# Mutations in a minibinder against a PqqD family peptide chaperone

The site on this target, an HPr-rel-A system PqqD family peptide chaperone from Sedimenticola, posed a mixed chemical problem. It combined β-strands, whose backbone offered hydrogen bonds, with an adjoining helical surface, and its aromatic and aliphatic side chains lay among acidic ones. A binder had to cover the nonpolar patches without burying polar groups unpaired.

Target sequence: MNLNGASLKVSHSAWSLATSGEYHWAQWNDSDEIVLYFTGSGDTFLISYFGYLLLDALKGSPKTAEDLDKLLSASDSIPHDLLPIPKEMIDSHLFHFQKLGLIEL

Starting design, a 76-residue minibinder: MAKLEIEIDDKYGIITLRVSRDELEEVYEELKERLENNSGESKRLRELFERAIKVLEKAIPLIEKFEEEEEKEKRR

Modelled complex:
């Protein structure tokens, strides 16, 4: 069964940070979670550290899910027990961030 | 209660807590009041409220710092 268009686009399309605002992050000690304030919507979010790494990797240029997999897999920031990164883990985060207005194609 | 949205994706542990800037302080105070008044929420719901409070305690100074920097830029 073929996936509907949004899931397939996530796999092959280059993602960018939304241009409608700025991203402000804070992390508290003893937590793997990140507080994010996005000025474009005025919303505050709690996201995973893995989610933060995805958003951080997008700061320089648009990247596909495959690009992100390669970058994060080569990164010193990824715990060894996450490797290999499940493909759906990246796709699910990207789709979720798109729904929140934090990234765009 | 002021608008607070919580979305949990258990598949990969994605947790999203969404509070607009306009509602942020009101939501914070309301959550604290509910926990102090022991209003009969389930254990899971109380845990979510406690987590939300921790997030907002970190977010408020972050946002205030950003707003101060914006105000300084406008006054130059």
């Amino acid at each position: 069964m073929n996936l509907n268009g949004a899931s397939l686009k996530v796999s092959h399309s280059a993602w960018s940070l939304a241009t409608s605002g700025e991203y402000h992050w804070a992390q508290w000690n003893d937590s793997d979670e990140i507080v994010l304030y996005f000025t474009g919507s005025g919303d505050t979010f709690l996201i995973s550290y893995f989610g933060y790494l995805l958003l951080d990797a997008l700061k320089g240029s648009p990247k596909t899910a495959e690009d992100l997999d390669k970058l994060l897999s080569a990164s010193d920031s990824i715990p060894h027990d996450l490797l290999p990164i499940p493909k759906e883990m990246i796709d699910s985060h990207l789709f979720h961030f798109q729904k929140l207005g934090l990234i765009e194609l | 209660m002021a608008k607070l949205e919580i979305e949990i994706d258990d598949k990969y542990g994605i947790i999203t807590l969404r509070v607009s800037r306009d509602e942020l302080e009101e939501v914070y105070e309301e959550l604290k009041e509910r926990l102090e008044n022991n209003s009969g929420e389930s254990k899971r719901l109380r845990e979510l409220f406690e987590r939300a409070i921790k997030v907002l305690e970190k977010a408020i100074p972050l946002i205030e710092k950003f707003e101060e920097e914006e105000e300084k830029e406008k006054r130059r």

All structures and binding outcomes described here were computed, not measured. In the starting model, the binder's second strand ran along the target strand containing Thr44, its first strand reached the target helix bearing His96, and its second helix lay across the target's sheet. Each variant was made from the best design so far, and all mutations were in the binder.

## E7Y

Glu7, in the binder's first strand, lay against target His96 and formed a salt bridge with target Lys99. The predicted effect of E7Y was stronger binding, and the mutation was carried forward. Tyr7 gave up the salt bridge but kept the His96 contact, while binder Leu17 and Arg18 gained contacts with target Leu46 and Leu100, respectively. An aromatic ring may have covered the histidine better than a flexible, charged chain.

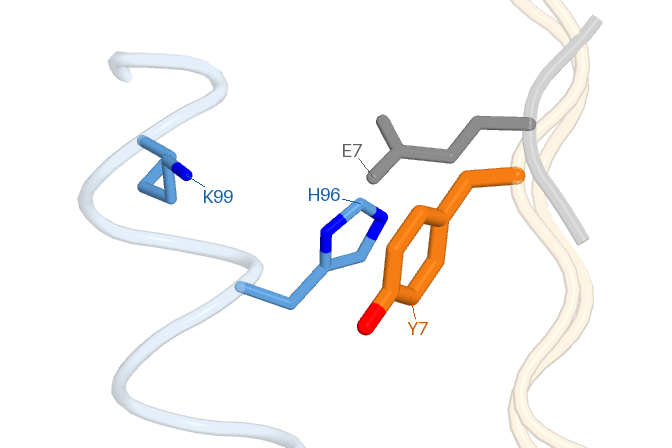
E7Y beside target His96 and Lys99, with the old side chain in gray, the new one in orange and target residues in blue. In every panel, a dashed line is a polar contact in that particular model; the text counts only contacts that most of the models share.

## I14E + V19Q + R51E

In the binder's second strand, Ile14 touched target Ser92, His93 and His96, and Val19 paired its backbone with target Thr44. Arg51, in the second helix, formed a salt bridge with target Glu33. With these mutations in place, the binder was predicted to greatly underperform the best design so far. No reliable complex emerged. Burying a carboxylate at position 14 or placing one near target Glu33 could each have been costly.

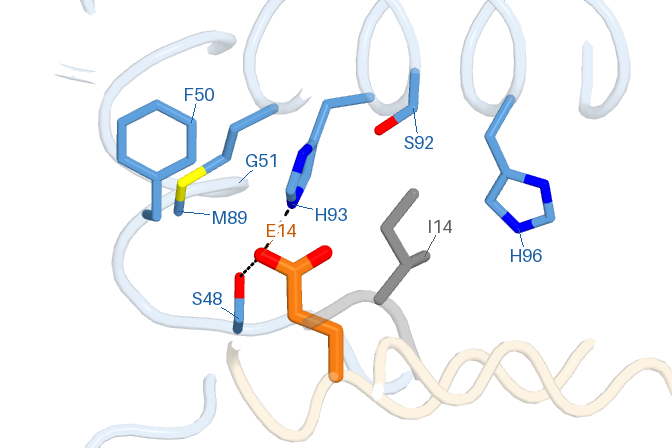
I14E with target Met89, Ser92, His93 and His96.

## I63M

Ile63, in the binder's second helix, rested on target Tyr37. With I63M, the binder likely ranked far below the best design so far. Its position on the target became uncertain, suggesting that compact, branched isoleucine fitted here in a way that longer, more flexible methionine could not.

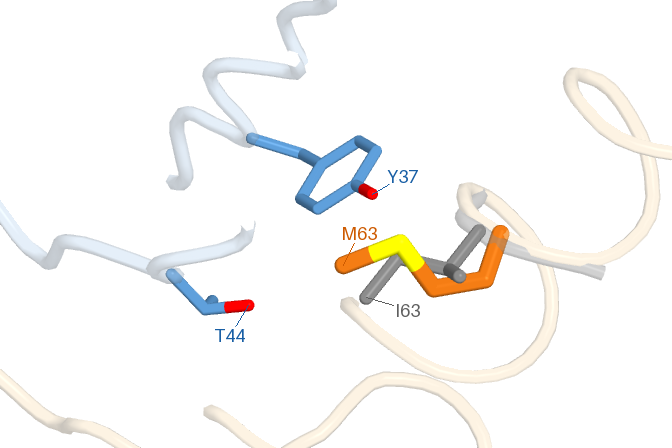
I63M with target Tyr37 and Thr44.

## Y7N + V55L + L62S

Binder Tyr7 contacted target His96, while Val55 and Leu62 of the second helix met target Leu46 and His24, respectively. With these mutations introduced, predicted affinity fell sharply. The binder could not be placed with confidence. Small polar residues at positions 7 and 62 may have removed useful nonpolar surface, although no mutation was isolated.

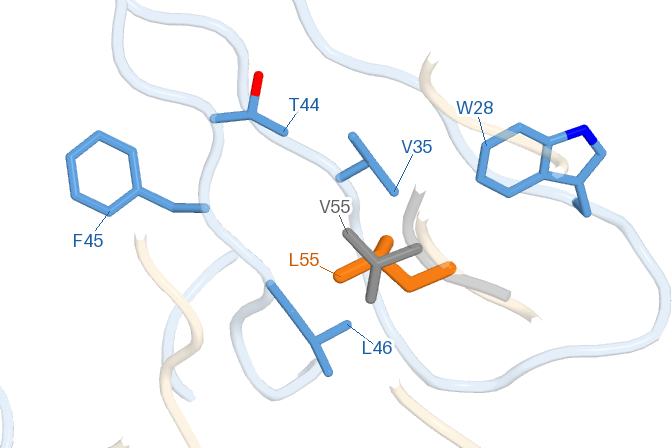
V55L with target Trp28, Val35 and Leu46.

## Y12W + T16V + R18H

Tyr12, in a binder loop, touched target Glu88, Met89 and Ser92. In the second strand, Thr16 hydrogen-bonded to target His96, and Arg18 formed a salt bridge with target Asp43 while touching target Phe45 and Leu100. The computed effect of these mutations was much weaker binding. No dependable binding mode remained. Valine lacked threonine's hydroxyl, and histidine was shorter than arginine and mostly uncharged, so lost polar interactions were a plausible cause.

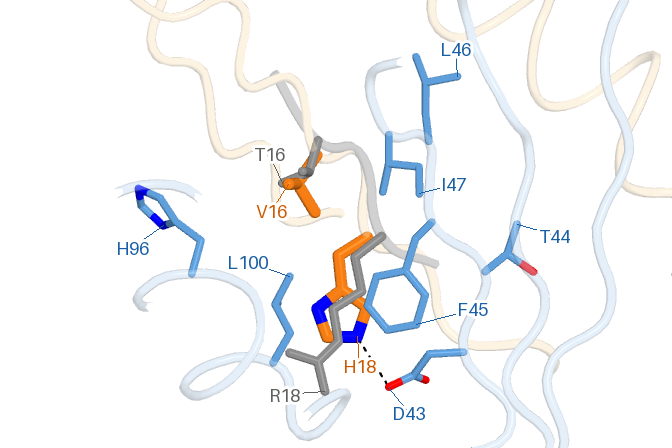
R18H and T16V with target Asp43, Phe45, His96 and Leu100.

## Y12L + R18K + R51G

Binder Tyr12 lay against target Glu88, Met89 and Ser92, while Arg18 and Arg51 paired with target Asp43 and Glu33, respectively. With these mutations in place, the binder appeared in the prediction to underperform the best design so far. Leu12 reached only Glu88, Lys18 kept its salt bridge but lost target Leu100, and Gly51 made no stable contact. Binder Thr16 also lost its hydrogen bond to target His96. The thinner interface, or glycine's tendency to destabilize helices, may have been responsible.

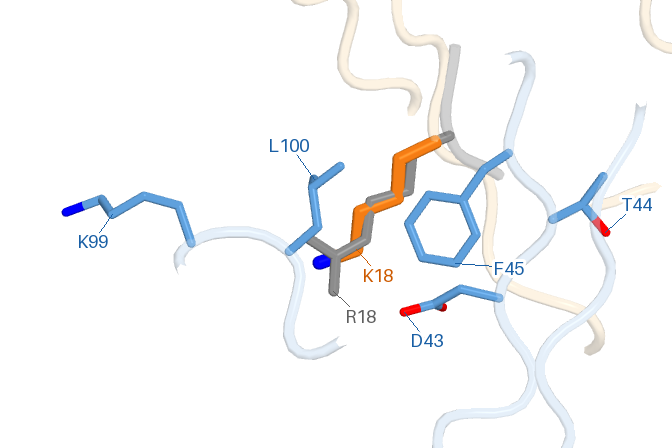
R18K with target Asp43, Phe45 and Leu100.

## T16I + K58R + I63M

Binder Thr16 hydrogen-bonded to target His96, and Lys58 and Ile63 of the second helix touched target Trp28 and Tyr37, respectively. With these mutations, the binder likely ranked far below the best design so far. The modelled complex was unreliable. I63M alone had already produced such a loss, so little could be inferred about the other two.

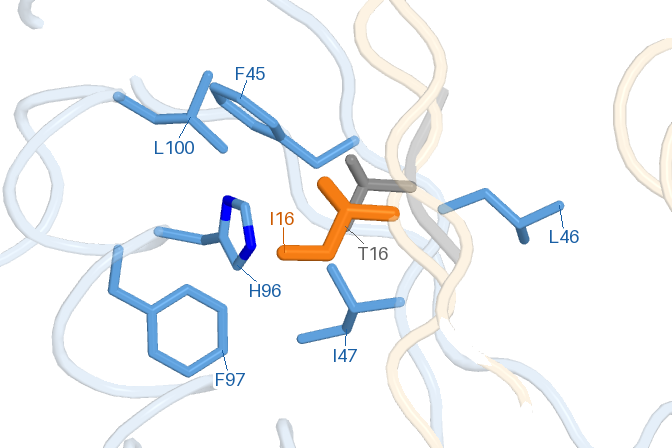
T16I with target Phe45, His96 and Leu100.

## I14S

Binder Ile14 sat against Ser92, His93 and His96 of the target helix. With I14S introduced, computed affinity dropped steeply. No well-defined complex was found. Serine was probably too small and polar to fill this space, consistent with the earlier loss in the variant containing I14E.

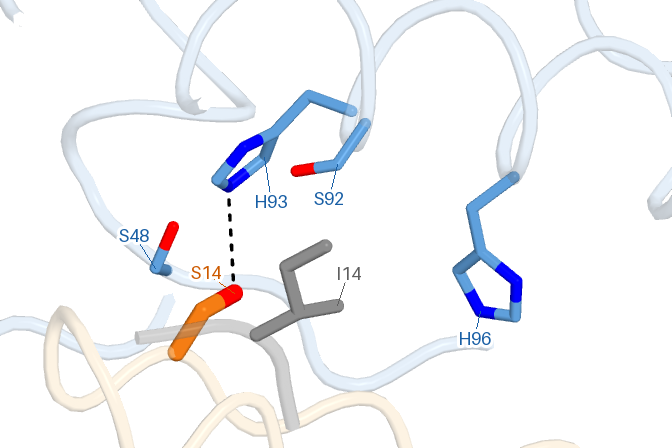
I14S with target Ser92, His93 and His96.

## L17Y + L62E + I63V

Leu17, in the binder's second strand, met target Leu46 through both backbone hydrogen bonding and side-chain contact. Binder Leu62 and Ile63 touched target His24 and Tyr37, respectively. The expected effect of these mutations was far weaker binding. The binder had no trustworthy placement. A new charge at position 62 and a shorter side chain at 63 may have loosened the helix from the target, but the individual effects were unresolved.

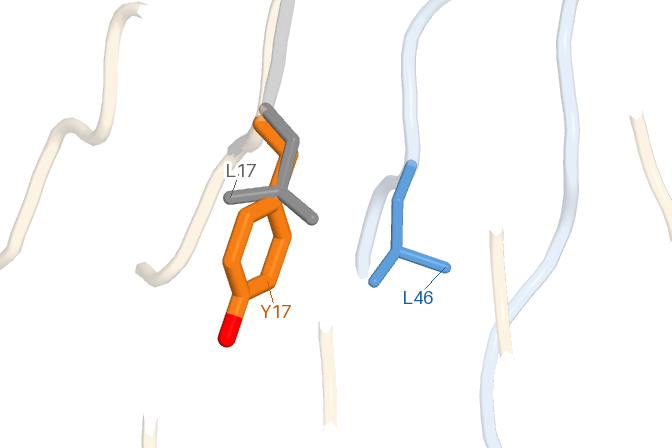
L17Y with target Leu46.

## R51H

Binder Arg51 formed a salt bridge with target Glu33. With R51H in place, the binder was predicted to underperform the best design so far. Its orientation on the target was uncertain. The short, polar ring may have been unable either to reach Glu33 or to offer a useful nonpolar contact instead.

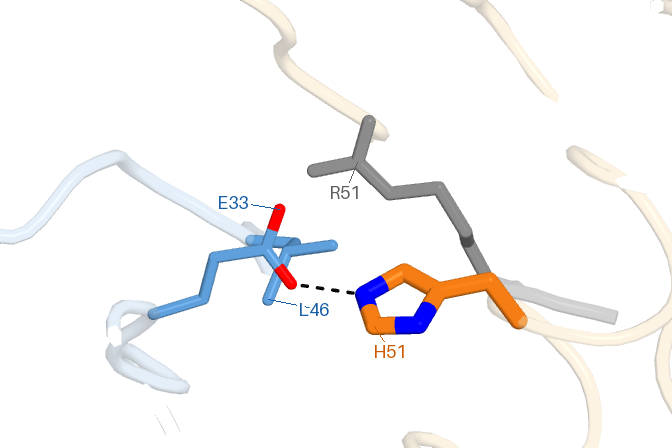
R51H with target Glu33 and Leu46.

## R18Y

Binder Arg18 paired with target Asp43 and lay along target Phe45 and Leu100. With R18Y, the binder likely ranked well below the best design so far. No credible complex was obtained. Tyrosine could not complement the aspartate's charge, and its rigid ring may have fitted poorly where a flexible chain had lain.

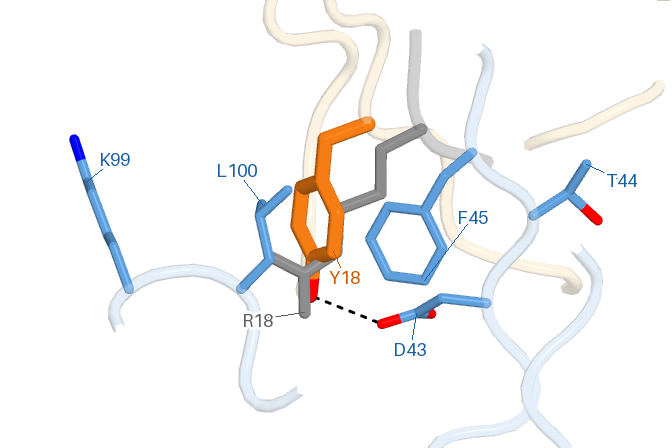
R18Y with target Asp43, Phe45 and Leu100.

## L17Y + R21K + V55F

Binder Leu17 and Val55 both touched target Leu46, and Arg21, in a loop, paired its backbone with target Gly42. With these mutations introduced, predicted affinity rose greatly, and all three were carried forward.

Phe55 spread across target Val35, Thr44, Phe45 and Leu46. Tyr17 preserved the contacts of leucine, and Lys21 kept its backbone bond while adding contacts with target Tyr37 and Gly42. Target Thr44 also gained contacts with binder Leu24 and Ile63 and a further hydrogen bond from the binder's Val19 backbone. The larger ring at position 55 plausibly filled space that valine had left empty, although the gain could not be assigned to one mutation.

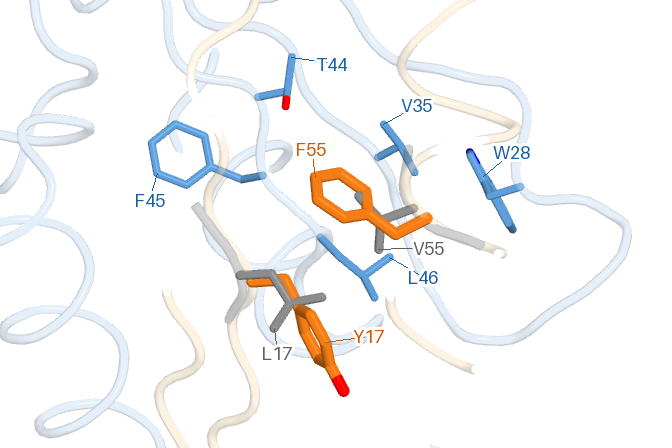
V55F and L17Y with target Val35, Thr44, Phe45 and Leu46.

## Y7D + R18K + S20P

Binder Tyr7 rested on target His96, Arg18 paired with target Asp43, and Ser20 of the second strand only grazed target Gly42 and Asp43. The predicted effect of these mutations was weaker binding. Asp7 still touched His96, Lys18 kept the salt bridge but not the contact with target Leu100, and Pro20 remained peripheral. Binder Tyr12 shifted from target Ser92 toward Pro86, and binder Ile14 lost His96. Removing the aromatic ring or putting proline in a strand may have disturbed the fit.

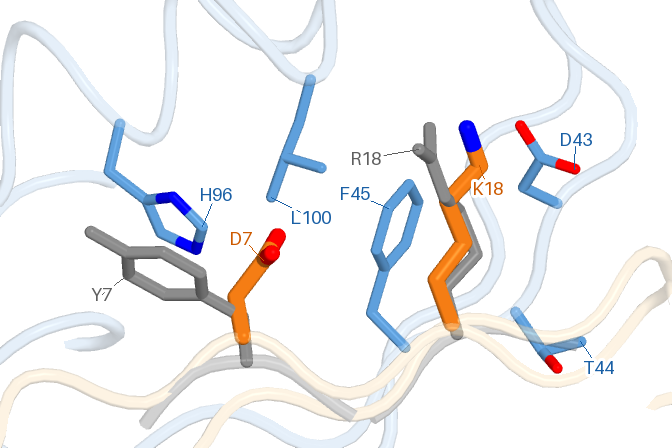
R18K and Y7D with target Asp43, Phe45, His96 and Leu100.

## S20G + F55L + F66M

Binder Ser20 lay at the interface's edge, Phe55 covered target Val35, Thr44, Phe45 and Leu46, and Phe66 of the second helix touched target His24, Tyr37 and Thr39. With these mutations in place, the binder was predicted to fall far short of the best design so far.

Leu55 reached only target Trp28 and Leu46, Met66 exchanged Thr39 for target Trp25 and Ala26, and Gly20 stayed marginal. The added hydrogen bond from binder Val19 to target Thr44 disappeared, as did the contact of binder Ile14 with target His96. Poorer filling at position 55 was a plausible contributor, though not an isolated one.

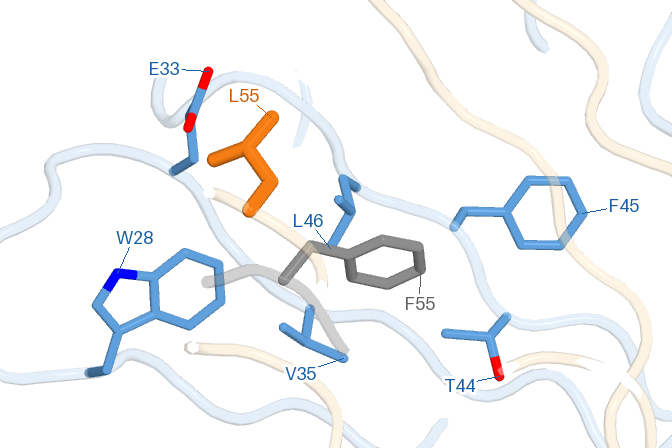
F55L with target Trp28, Val35, Thr44, Phe45 and Leu46.

## Y12H + I15A + R51M

Binder Tyr12 touched target Glu88 and Ser92, Ile15 of the second strand brushed target Leu46, Ile47 and Ser48, and Arg51 paired with target Glu33. With these mutations, the binder likely ranked above the best design so far, and all three were retained.

His12 kept both contacts, added target Met89 and hydrogen-bonded to Ser92. Ala15 remained peripheral, and Met51 traded the salt bridge for contact with target Leu46. The new hydrogen bond or the nonpolar contact could have explained the gain. In either case, the Glu33 salt bridge appeared dispensable in this setting.

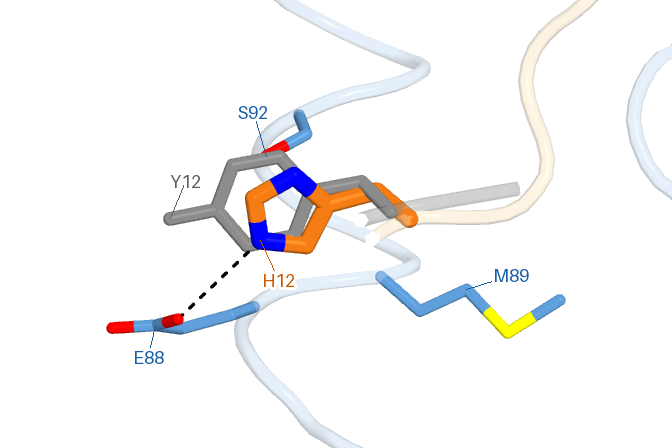
Y12H with target Glu88, Met89 and Ser92.

## S20A

Binder Ser20 made only glancing contact with target Gly42 and Asp43. With S20A introduced, predicted affinity held about steady, and serine was kept. Ala20 was equally peripheral, suggesting that the hydroxyl contributed little.

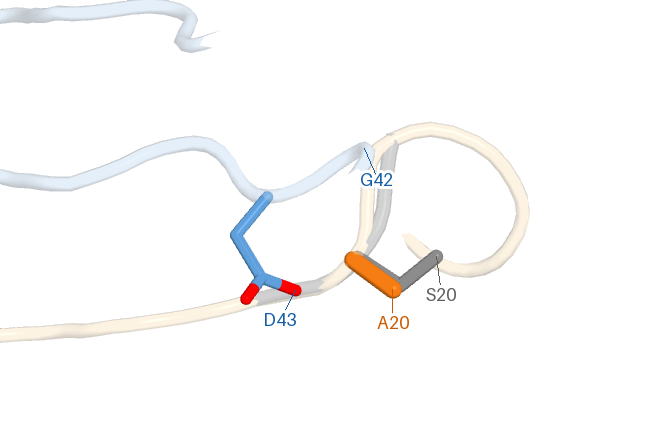
S20A with target Gly42 and Asp43.

## R18K

Binder Arg18 touched target Phe45 and formed a salt bridge with target Asp43. The computed effect of R18K alone was neither stronger nor weaker binding, and arginine was kept. Lys18 reproduced both interactions, so a long, positively charged side chain seemed sufficient. The losses in earlier variants containing R18K therefore probably came from other mutations, although the backgrounds differed.

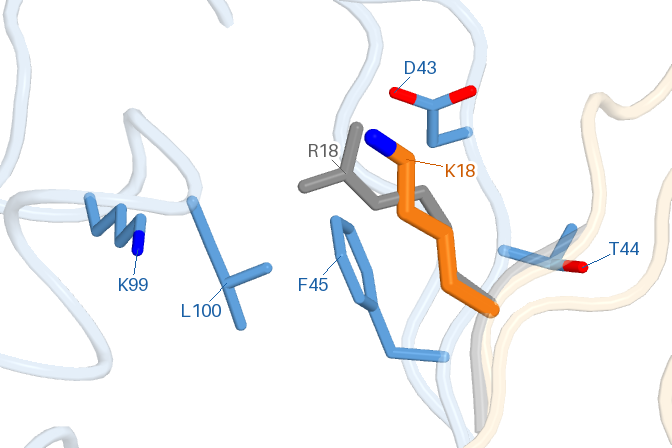
R18K with target Asp43 and Phe45.

## F55P

Binder Phe55 lay across target Val35, Thr44, Phe45 and Leu46. With F55P in place, the binder was predicted to underperform the best design so far by a wide margin. Pro55 touched only Leu46. Binder Met51 lost target Leu46, binder Lys58 lost target Val35, and the added hydrogen bond from binder Val19 to target Thr44 vanished. New contacts elsewhere, including one from binder Ala59 to Val35, did not compensate. Proline probably both emptied the space and distorted the helix.

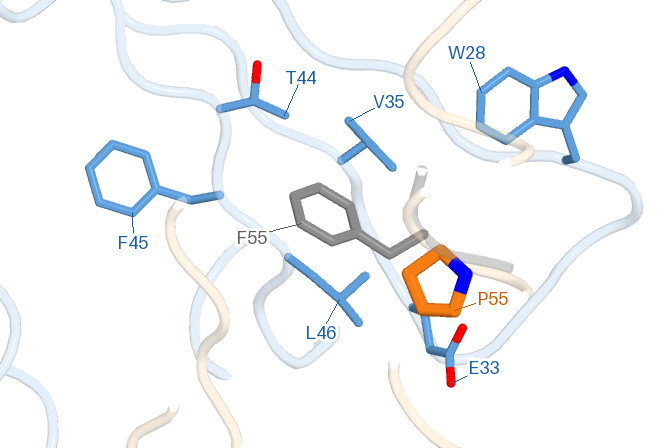
F55P with target Val35, Thr44, Phe45 and Leu46.

## E7Y + Y12H + I15A + L17Y + R21K + R51M + V55F

The best design overall carried these seven mutations. It was predicted to bind far better than the starting design, with a confidently modelled interface.

Final sequence: MAKLEIYIDDKHGIATYRVSKDELEEVYEELKERLENNSGESKRLRELFEMAIKFLEKAIPLIEKFEEEEEKEKRR

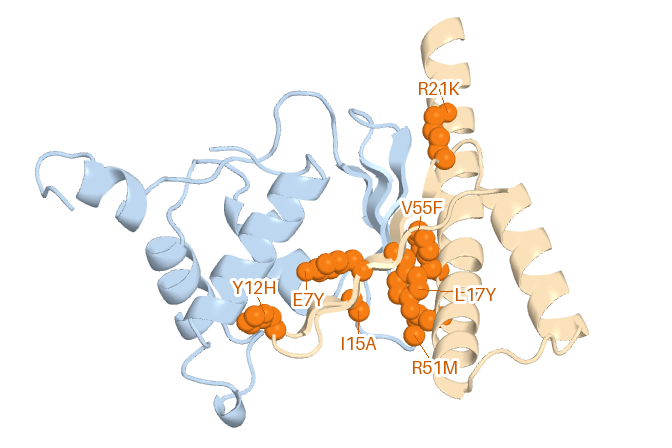
The final complex, with the target in pale blue, the binder in pale orange and side chains that differ from the start as orange spheres.

## What the predictions favored at this site

The interface was built on backbone pairing of binder positions 17, 19 and 21 with target Leu46, Thr44 and Gly42. Beside this pairing, the predictions favored a long cation, arginine or lysine, at binder position 18 to meet target Asp43.

Against the target helix, they favored tyrosine at binder position 7 and nonpolar isoleucine at 14, both touching target His96. Binder Thr16 and His12 supplied hydrogen bonds to target His96 and Ser92, although neither was tested alone.

Across the target's sheet, they favored phenylalanine at binder position 55 and isoleucine at 63. Nonpolar residues at 51, 62 and 66 completed this surface, on evidence from combined mutations. Neither the salt bridge to target Glu33 nor that to Lys99 was needed, and peripheral binder position 20 accepted serine or alanine.

The clearest substitutions to avoid were serine at binder position 14, tyrosine at 18, histidine at 51, proline at 55 and methionine at 63, each of which lowered predicted binding on its own.